Nanobody designs against a DUF1488 protein

The target is a DUF1488 domain-containing protein from Hyphomicrobiales, possibly a single domain of it: MKLEAIETNYTDVLDGVAFSMGCAGMRVVVIVTNEALVRMGLPMEDARRDPFLKEHLPLWQEIASAKFERGNYENRGSRVRILPRDLALVQFSRAS

Starting nanobody, numbered sequentially along the chain: DVQLVESGGGLVQPGGSLRLSCAASGDTSGIIAMGWYRQAPGKQRELVATIYPAGSTYYADSVKGRFTISRDNAKNTVYLQMNSLRPEDTAVYYCNALSVRSDGSLKDYWGQGTLVTVSS

Structure prediction before any mutation:
């Protein structure tokens, strides 16, 4: 099953920033974790964080989709968390 | 380190077209996004378009429907096709690559820029 982009907003949650994707009419919550954002140099109170998240929504969507297709999700498929190591899932170095 | 080389800028009349190219070389293994920014004299640098590894794209509202970003799958090269150019598109265009370092942190790499002038 494959995640689809849907209309969404970012929402602050306890352990990160959440947005939504869809799968077969079901809502899937994607959390960009604080750990990942801090590792990237974007702690919660950095003024560049919100513009960066908005600018790169497709990045988070691609990572979440890669995790979802591998069954790496939570809460029976309704939640995907993006951790620091997950950035490796979407690198251009992959052969065509 | 990543090296980015832009080409394709120039002088063009309103309504014209240009195609920019950006070739990435060096340690490209960590790249997770490539794209284009532009900076007009006296203004802040602004995002124009970004392409991601699975082919997803992002466009600034000011260029949607006129500009198309694409990637050569066999090369670390991205392109910006600019159609229906307007005088307000006049700027230095910078290629950007967003890369993940081995410690997990992000680093932006920038080309030296290529000038696009749209003038009647």
């Amino acid at each position: 099953m494959k995640l689809e982009a849907i209309e969404t907003n970012y929402t602050d949650v306890l352990d990160g920033v959440a947005f939504s994707m869809g799968c077969a009419g079901m809502r899937v919550v994607v959390i960009v974790t604080n750990e990942a954002l801090v590792r990237m140099g974007l702690p919660m109170e950095d003024a560049r964080r919100d513009p960066f998240l908005k600018e790169h929504l497709p990045l988070w969507q691609e990572i979440a989709s890669a995790k979802f297709e591998r069954g790496n999700y939570e809460n029976r498929g309704s939640r995907v968390r993006i951790l620091p190591r997950d950035l490796a899932l979407v690198q251009f170095s992959r052969a065509s | 380190d990543v090296q980015l080389v832009e080409s394709g800028g120039g002088l063009v009349q309103p309504g014209g077209s240009l195609r920019l190219s950006c070739a990435a070389s060096g340690d490209t293994s960590g790249i997770i996004a490539m794209g284009w920014y532009r900076q007009a004299p006296g203004k802040q640098r602004e995002l124009v378009a970004t392409i991601y590894p699975a082919g997803s794209t992002y466009y600034a509202d000011s260029v949607k429907g006129r500009f198309t970003i694409s990637r050569d799958n066999a090369k670390n090269t991205v392109y910006l096709q600019m159609n229906s150019l307007r005088p307000e598109d006049t700027a230095v265009y910078y290629c950007n690559a967003l890369s993940v370092r081995s410690d997990g942190s992000l680093k932006d790499y920038w080309g030296q820029g290529t000038l696009v002038t749209v003038s009647s």

All structures here are predictions, and each effect comes from a computed assessment of the interface rather than a measurement.

1. Y52I+A54H changes CDR2. The binder's Y52 hydrogen-bonds to target H56 and the E55 backbone and rests against P58 and L59, while its A54 contacts target E62, including through a backbone hydrogen bond. The pair is predicted to weaken binding greatly. No reliable binding arrangement emerges, and the two effects cannot be separated. The starting nanobody remains the parent sequence.

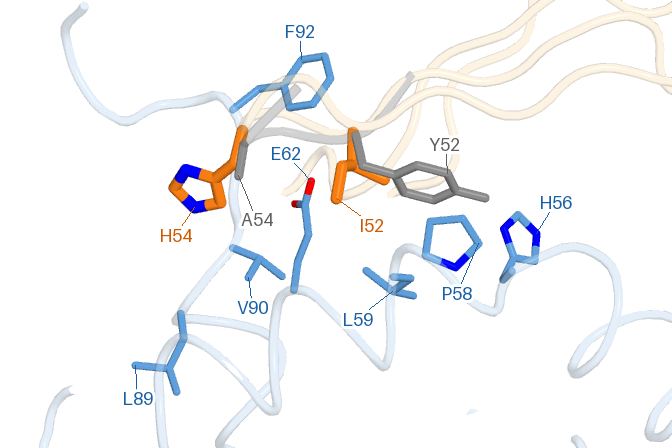
Y52I+A54H laid onto the parent's pose near target H56, P58, L59 and E62, with old side chains gray, new ones orange and target residues blue. The close-ups each come from a single predicted structure, whose polar contacts are dashed; only those that persist from model to model count as bonds in the text.

2. G30S replaces a CDR1 glycine that only grazes target Q91. It is predicted to be tolerated, with no clear gain, and is not kept. The serine is equally peripheral, and losing the hydrogen bond from binder Y37 to target E55 has little apparent cost.

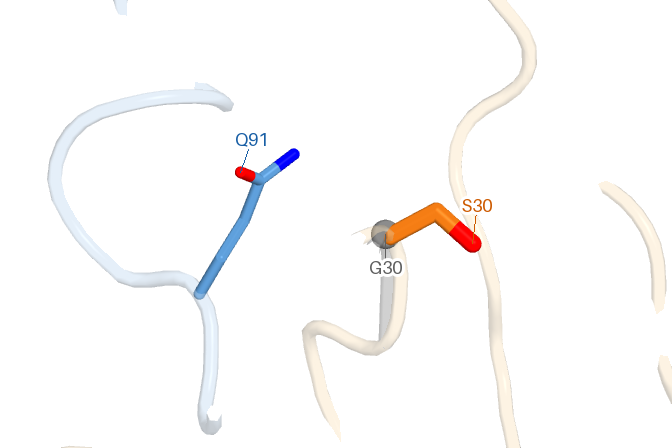
G30S beside target Q91.

3. Y52H alone exchanges the tyrosine lying against target E55, H56, P58 and L59. Computed binding goes down sharply, and the parent sequence stands. The nanobody cannot be placed with confidence. Histidine is aromatic and can hydrogen-bond, but probably lacks the reach and nonpolar surface of tyrosine.

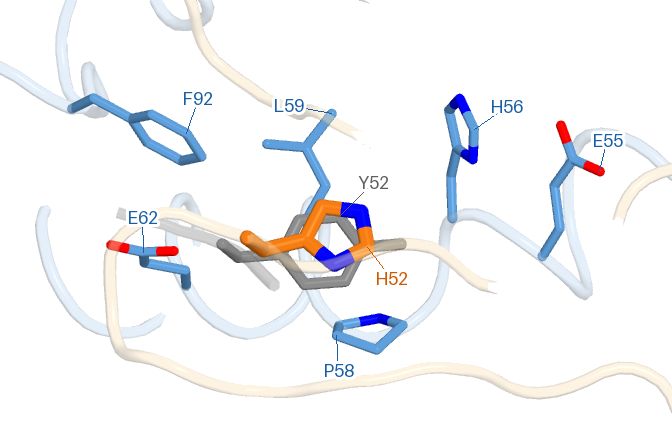
Y52H with target E55, H56, P58 and L59.

4. S105Y enlarges a CDR3 serine at the fringe of target R39 and M40. The design comes out behind in the prediction and is dropped. The tyrosine settles against target G41, a contact that does not explain the decline.

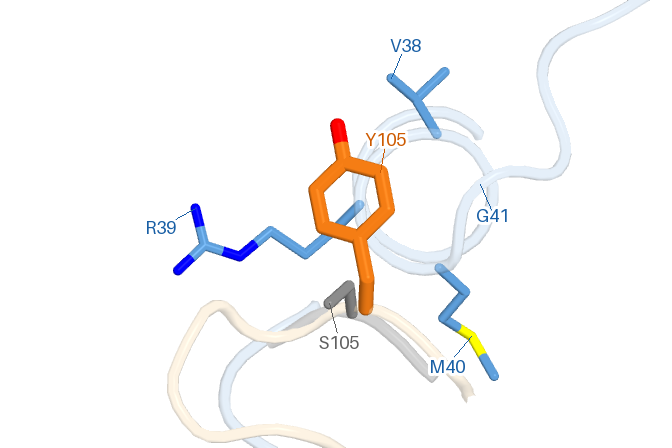
S105Y near target R39, M40 and G41.

5. Y52E+A54R puts charges in place of the tyrosine over target P58 and L59 and the alanine against target E62. This is predicted to be severely damaging and is not kept. The binding geometry is uncertain. A carboxylate plausibly suits neither the nonpolar patch nor the nearby target glutamates, but this design alone cannot assign blame.

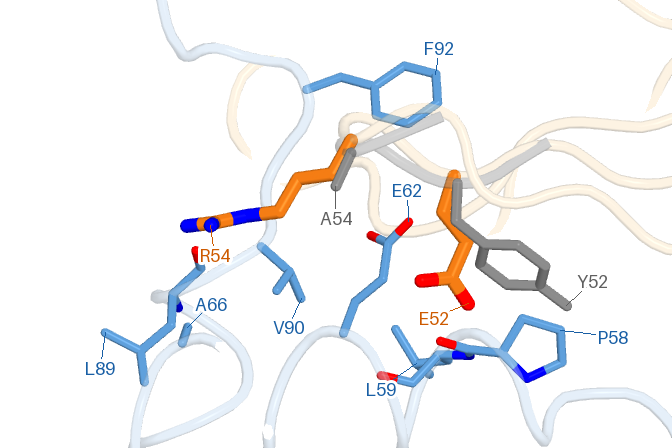
Y52E+A54R laid onto the parent's pose near target P58, L59, E62 and A66.

6. Y52F+V100F removes the hydroxyl from the tyrosine bonded to target E55 and H56, and enlarges a CDR3 valine touching target L87. The combination is expected to hurt badly, leaving the parent sequence unchanged. Binder F52 still covers target P58 and L59 and reaches E62, but the hydrogen bonds are gone. Binder F100 meets target Q91 instead of L87, and framework contacts with target E55 rearrange. Either replacement could be responsible.

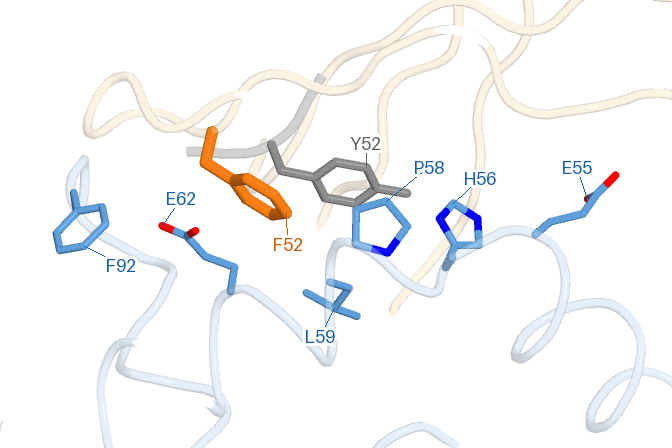
Y52F with target E55, H56, P58, L59 and E62.

7. A54R alone lengthens the alanine against target E62. It is predicted to strengthen binding, and this design becomes the parent sequence. The arginine keeps the backbone hydrogen bond, lies along target E62 and A66, and forms a salt bridge with E69. A long, positive side chain seems well matched to this acidic helix face, which points to Y52E as the liability in design 5.

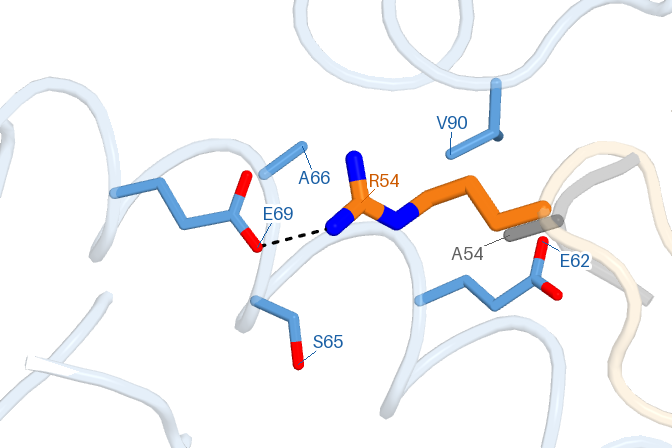
A54R with target E62, S65, A66 and E69.

8. G104Y adds a ring at a CDR3 glycine that merely brushes target R39 and M40. Computed binding goes up, and the replacement joins A54R in the parent sequence. The tyrosine lies against target P84 and R85, probably covering helix surface that glycine cannot reach. Binder R54 adds contacts with target V90 and the E62 backbone, and binder V100 with target A88, while binder L98 leaves target F52.

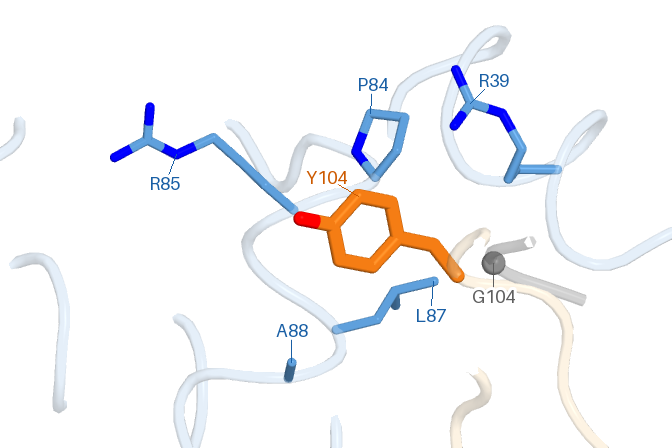
G104Y with target R39, P84, R85 and L87.

9. S105I puts a branched, nonpolar side chain in place of the serine skirting target R39. The replacement is predicted to weaken binding and is set aside. Isoleucine makes only glancing contact with target R39 and M40. The contacts that binder R54 and V100 gained in design 8 disappear, although binder L98 returns to target F52, so the cost may be indirect.

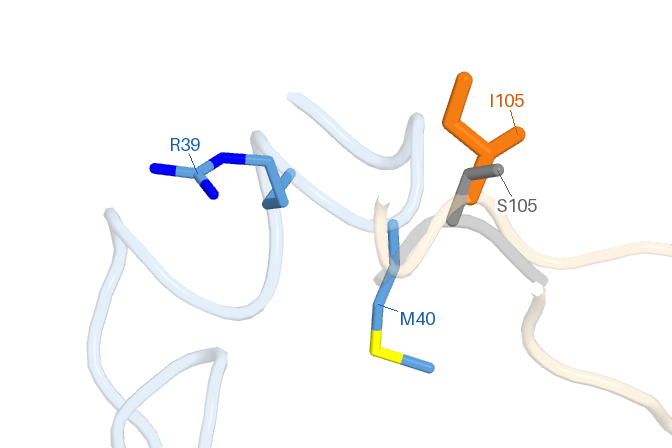
S105I near target R39 and M40.

10. A33G trims a CDR1 alanine that scarcely meets target F92. Computed binding stays about level, and the parent sequence is retained. Glycine is just as marginal a contact, suggesting that the methyl group contributes little.

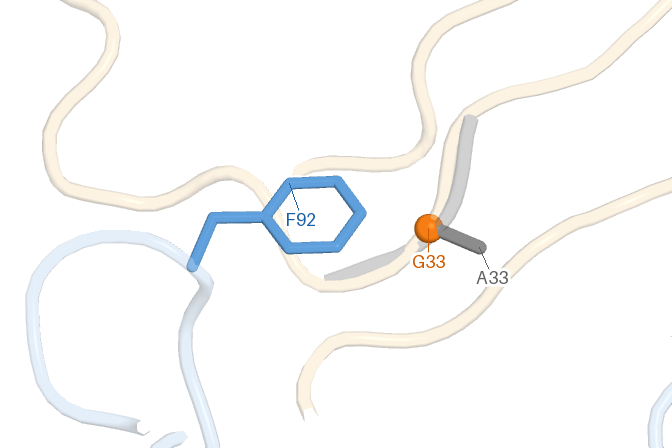
A33G near target F92.

11. I31Y replaces a CDR1 isoleucine that sits against target F92 and pairs with it backbone to backbone. The design comes out even in the prediction and is not adopted. Tyrosine preserves both interactions, as other contacts shift and binder S29 loses its hydrogen bond to target S93. Backbone pairing may matter more here than side-chain shape.

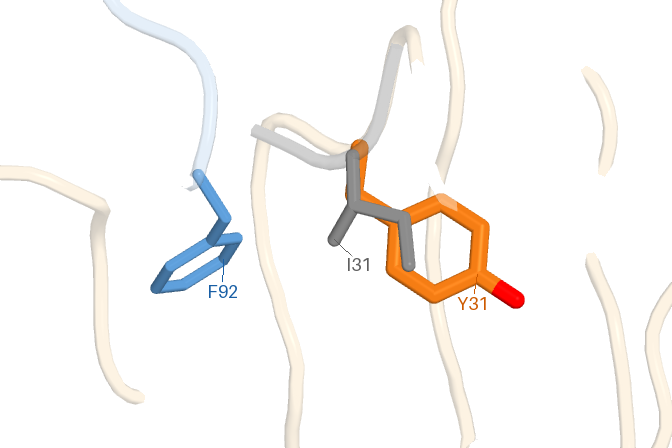
I31Y against target F92.

12. P53H+R54W changes the CDR2 proline nestled against target V90, Q91 and F92, and the arginine running along target E62, S65 and A66 to E69. The pair is predicted to be highly damaging and is discarded. The nanobody shifts, with binder H53 hydrogen-bonding to the target V90 backbone and binder W54 touching target L59, E62 and V90. The salt bridge vanishes, as does the hold of binder S29 and I31 on target S93 and F92. The combined bulk may displace the loops.

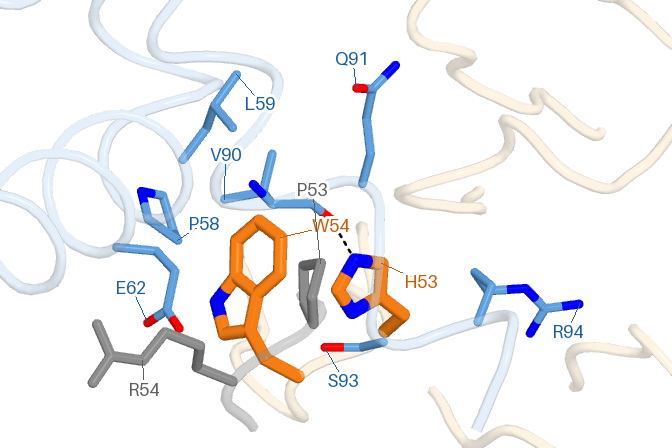
P53H+R54W near target L59, E62, V90, S93 and R94.

13. V100L+Y104E alters the valine touching target L87 and A88 and the tyrosine on target P84 and R85. This design comes out behind the parent sequence in the prediction and is dropped. Leucine keeps the valine's contacts, while glutamate leaves P84 and R85 for target L87 and a salt bridge with R39. The charge pair may not repay the lost aromatic packing, though neither replacement is tested alone.

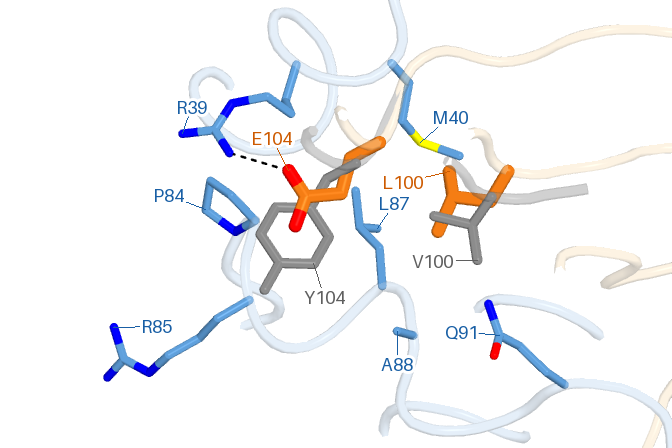
V100L+Y104E with target R39, P84, R85, L87 and A88.

14. S29L+S105D replaces a CDR1 serine with a backbone hydrogen bond to target S93, and the serine at the edge of target R39. Computed binding falls steeply, so neither is kept. Leucine loses that bond and aspartate finds no consistent partner, despite the nearby arginine. The same bond disappears without a clear penalty in design 11, so these contacts leave the size of the drop unexplained.

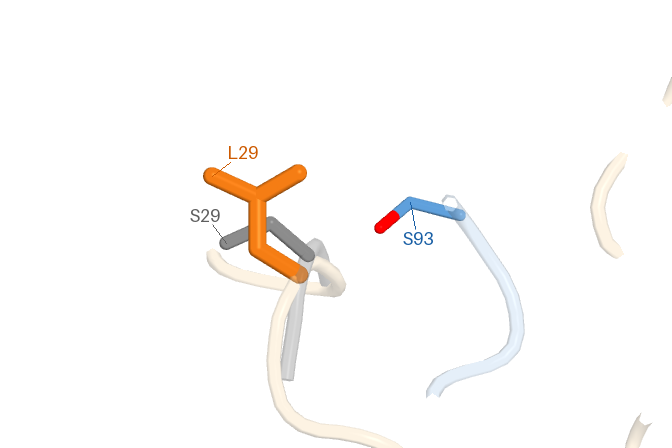
S29L near target S93.

15. D103P changes a CDR3 aspartate that has a backbone hydrogen bond to target R39. It is expected to hurt, and the parent sequence stays. The bond is lost, and binder R54 and V100 give up the contacts gained in design 8. Proline lacks an amide hydrogen and restricts the backbone, either of which could disturb this loop.

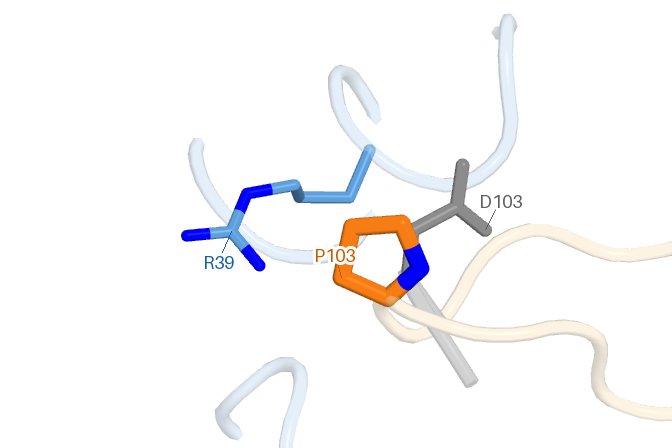
D103P beside target R39.

16. P53A+S105I shrinks the proline against target V90, Q91 and F92 and again replaces the serine near target R39. Together they are predicted to be advantageous, and both are carried forward. Binder A53 still touches target V90 and F92 and adds a backbone hydrogen bond to E62, while I105 remains peripheral. Binder I32 gains contact with target V90, and binder V100 a backbone hydrogen bond to target Q91. Only P53A distinguishes this from design 9, so it likely supplies the gain, perhaps by freeing an amide hydrogen for the glutamate.

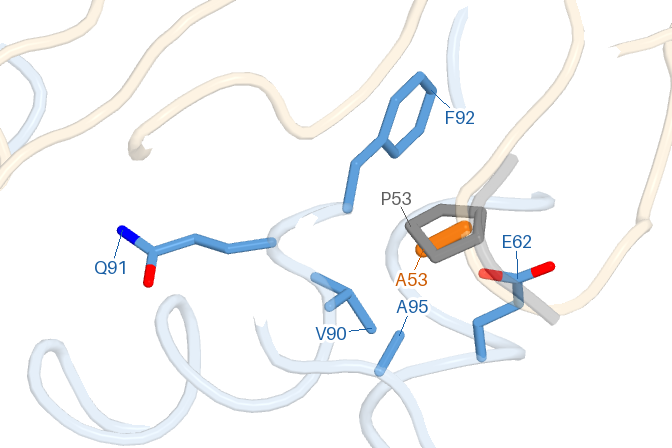
P53A with target E62, V90, Q91 and F92.

The best design overall carries P53A+A54R+G104Y+S105I. Its interface is modelled with confidence, and it is predicted to bind far better than the starting nanobody: DVQLVESGGGLVQPGGSLRLSCAASGDTSGIIAMGWYRQAPGKQRELVATIYARGSTYYADSVKGRFTISRDNAKNTVYLQMNSLRPEDTAVYYCNALSVRSDYILKDYWGQGTLVTVSS

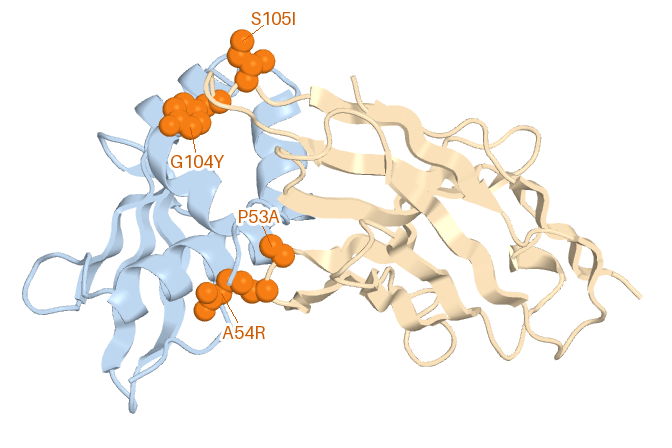
The whole final complex, with the target pale blue, the binder pale orange and side chains that differ from the start as orange spheres.

The predictions favor a CDR2 fitted closely to the target helix running from E55 to E69. Binder position 52 is best left as tyrosine, with its ring on target P58 and L59 and a hydrogen bond to H56; every design replacing it falls far behind. Target E62 takes backbone hydrogen bonds from binder positions 53 to 56 and a side-chain bond from S56. Alanine suits binder position 53, and arginine at 54 reaches target E69.

Target F92 is held by backbone pairing with binder position 31, where isoleucine or tyrosine serves, and by packing from binder M34, A53 and R71. In CDR3, the predictions favor tyrosine at 104 against target P84 and R85, alongside the nonpolar contacts of V100 with target L87, L98 with target F52, and L106 with target M40 and F52. They argue against proline at 103, enlarging 105 on its own, and the combinations that put bulky rings at 53 and 54 or an acidic residue at 52, 104 or 105.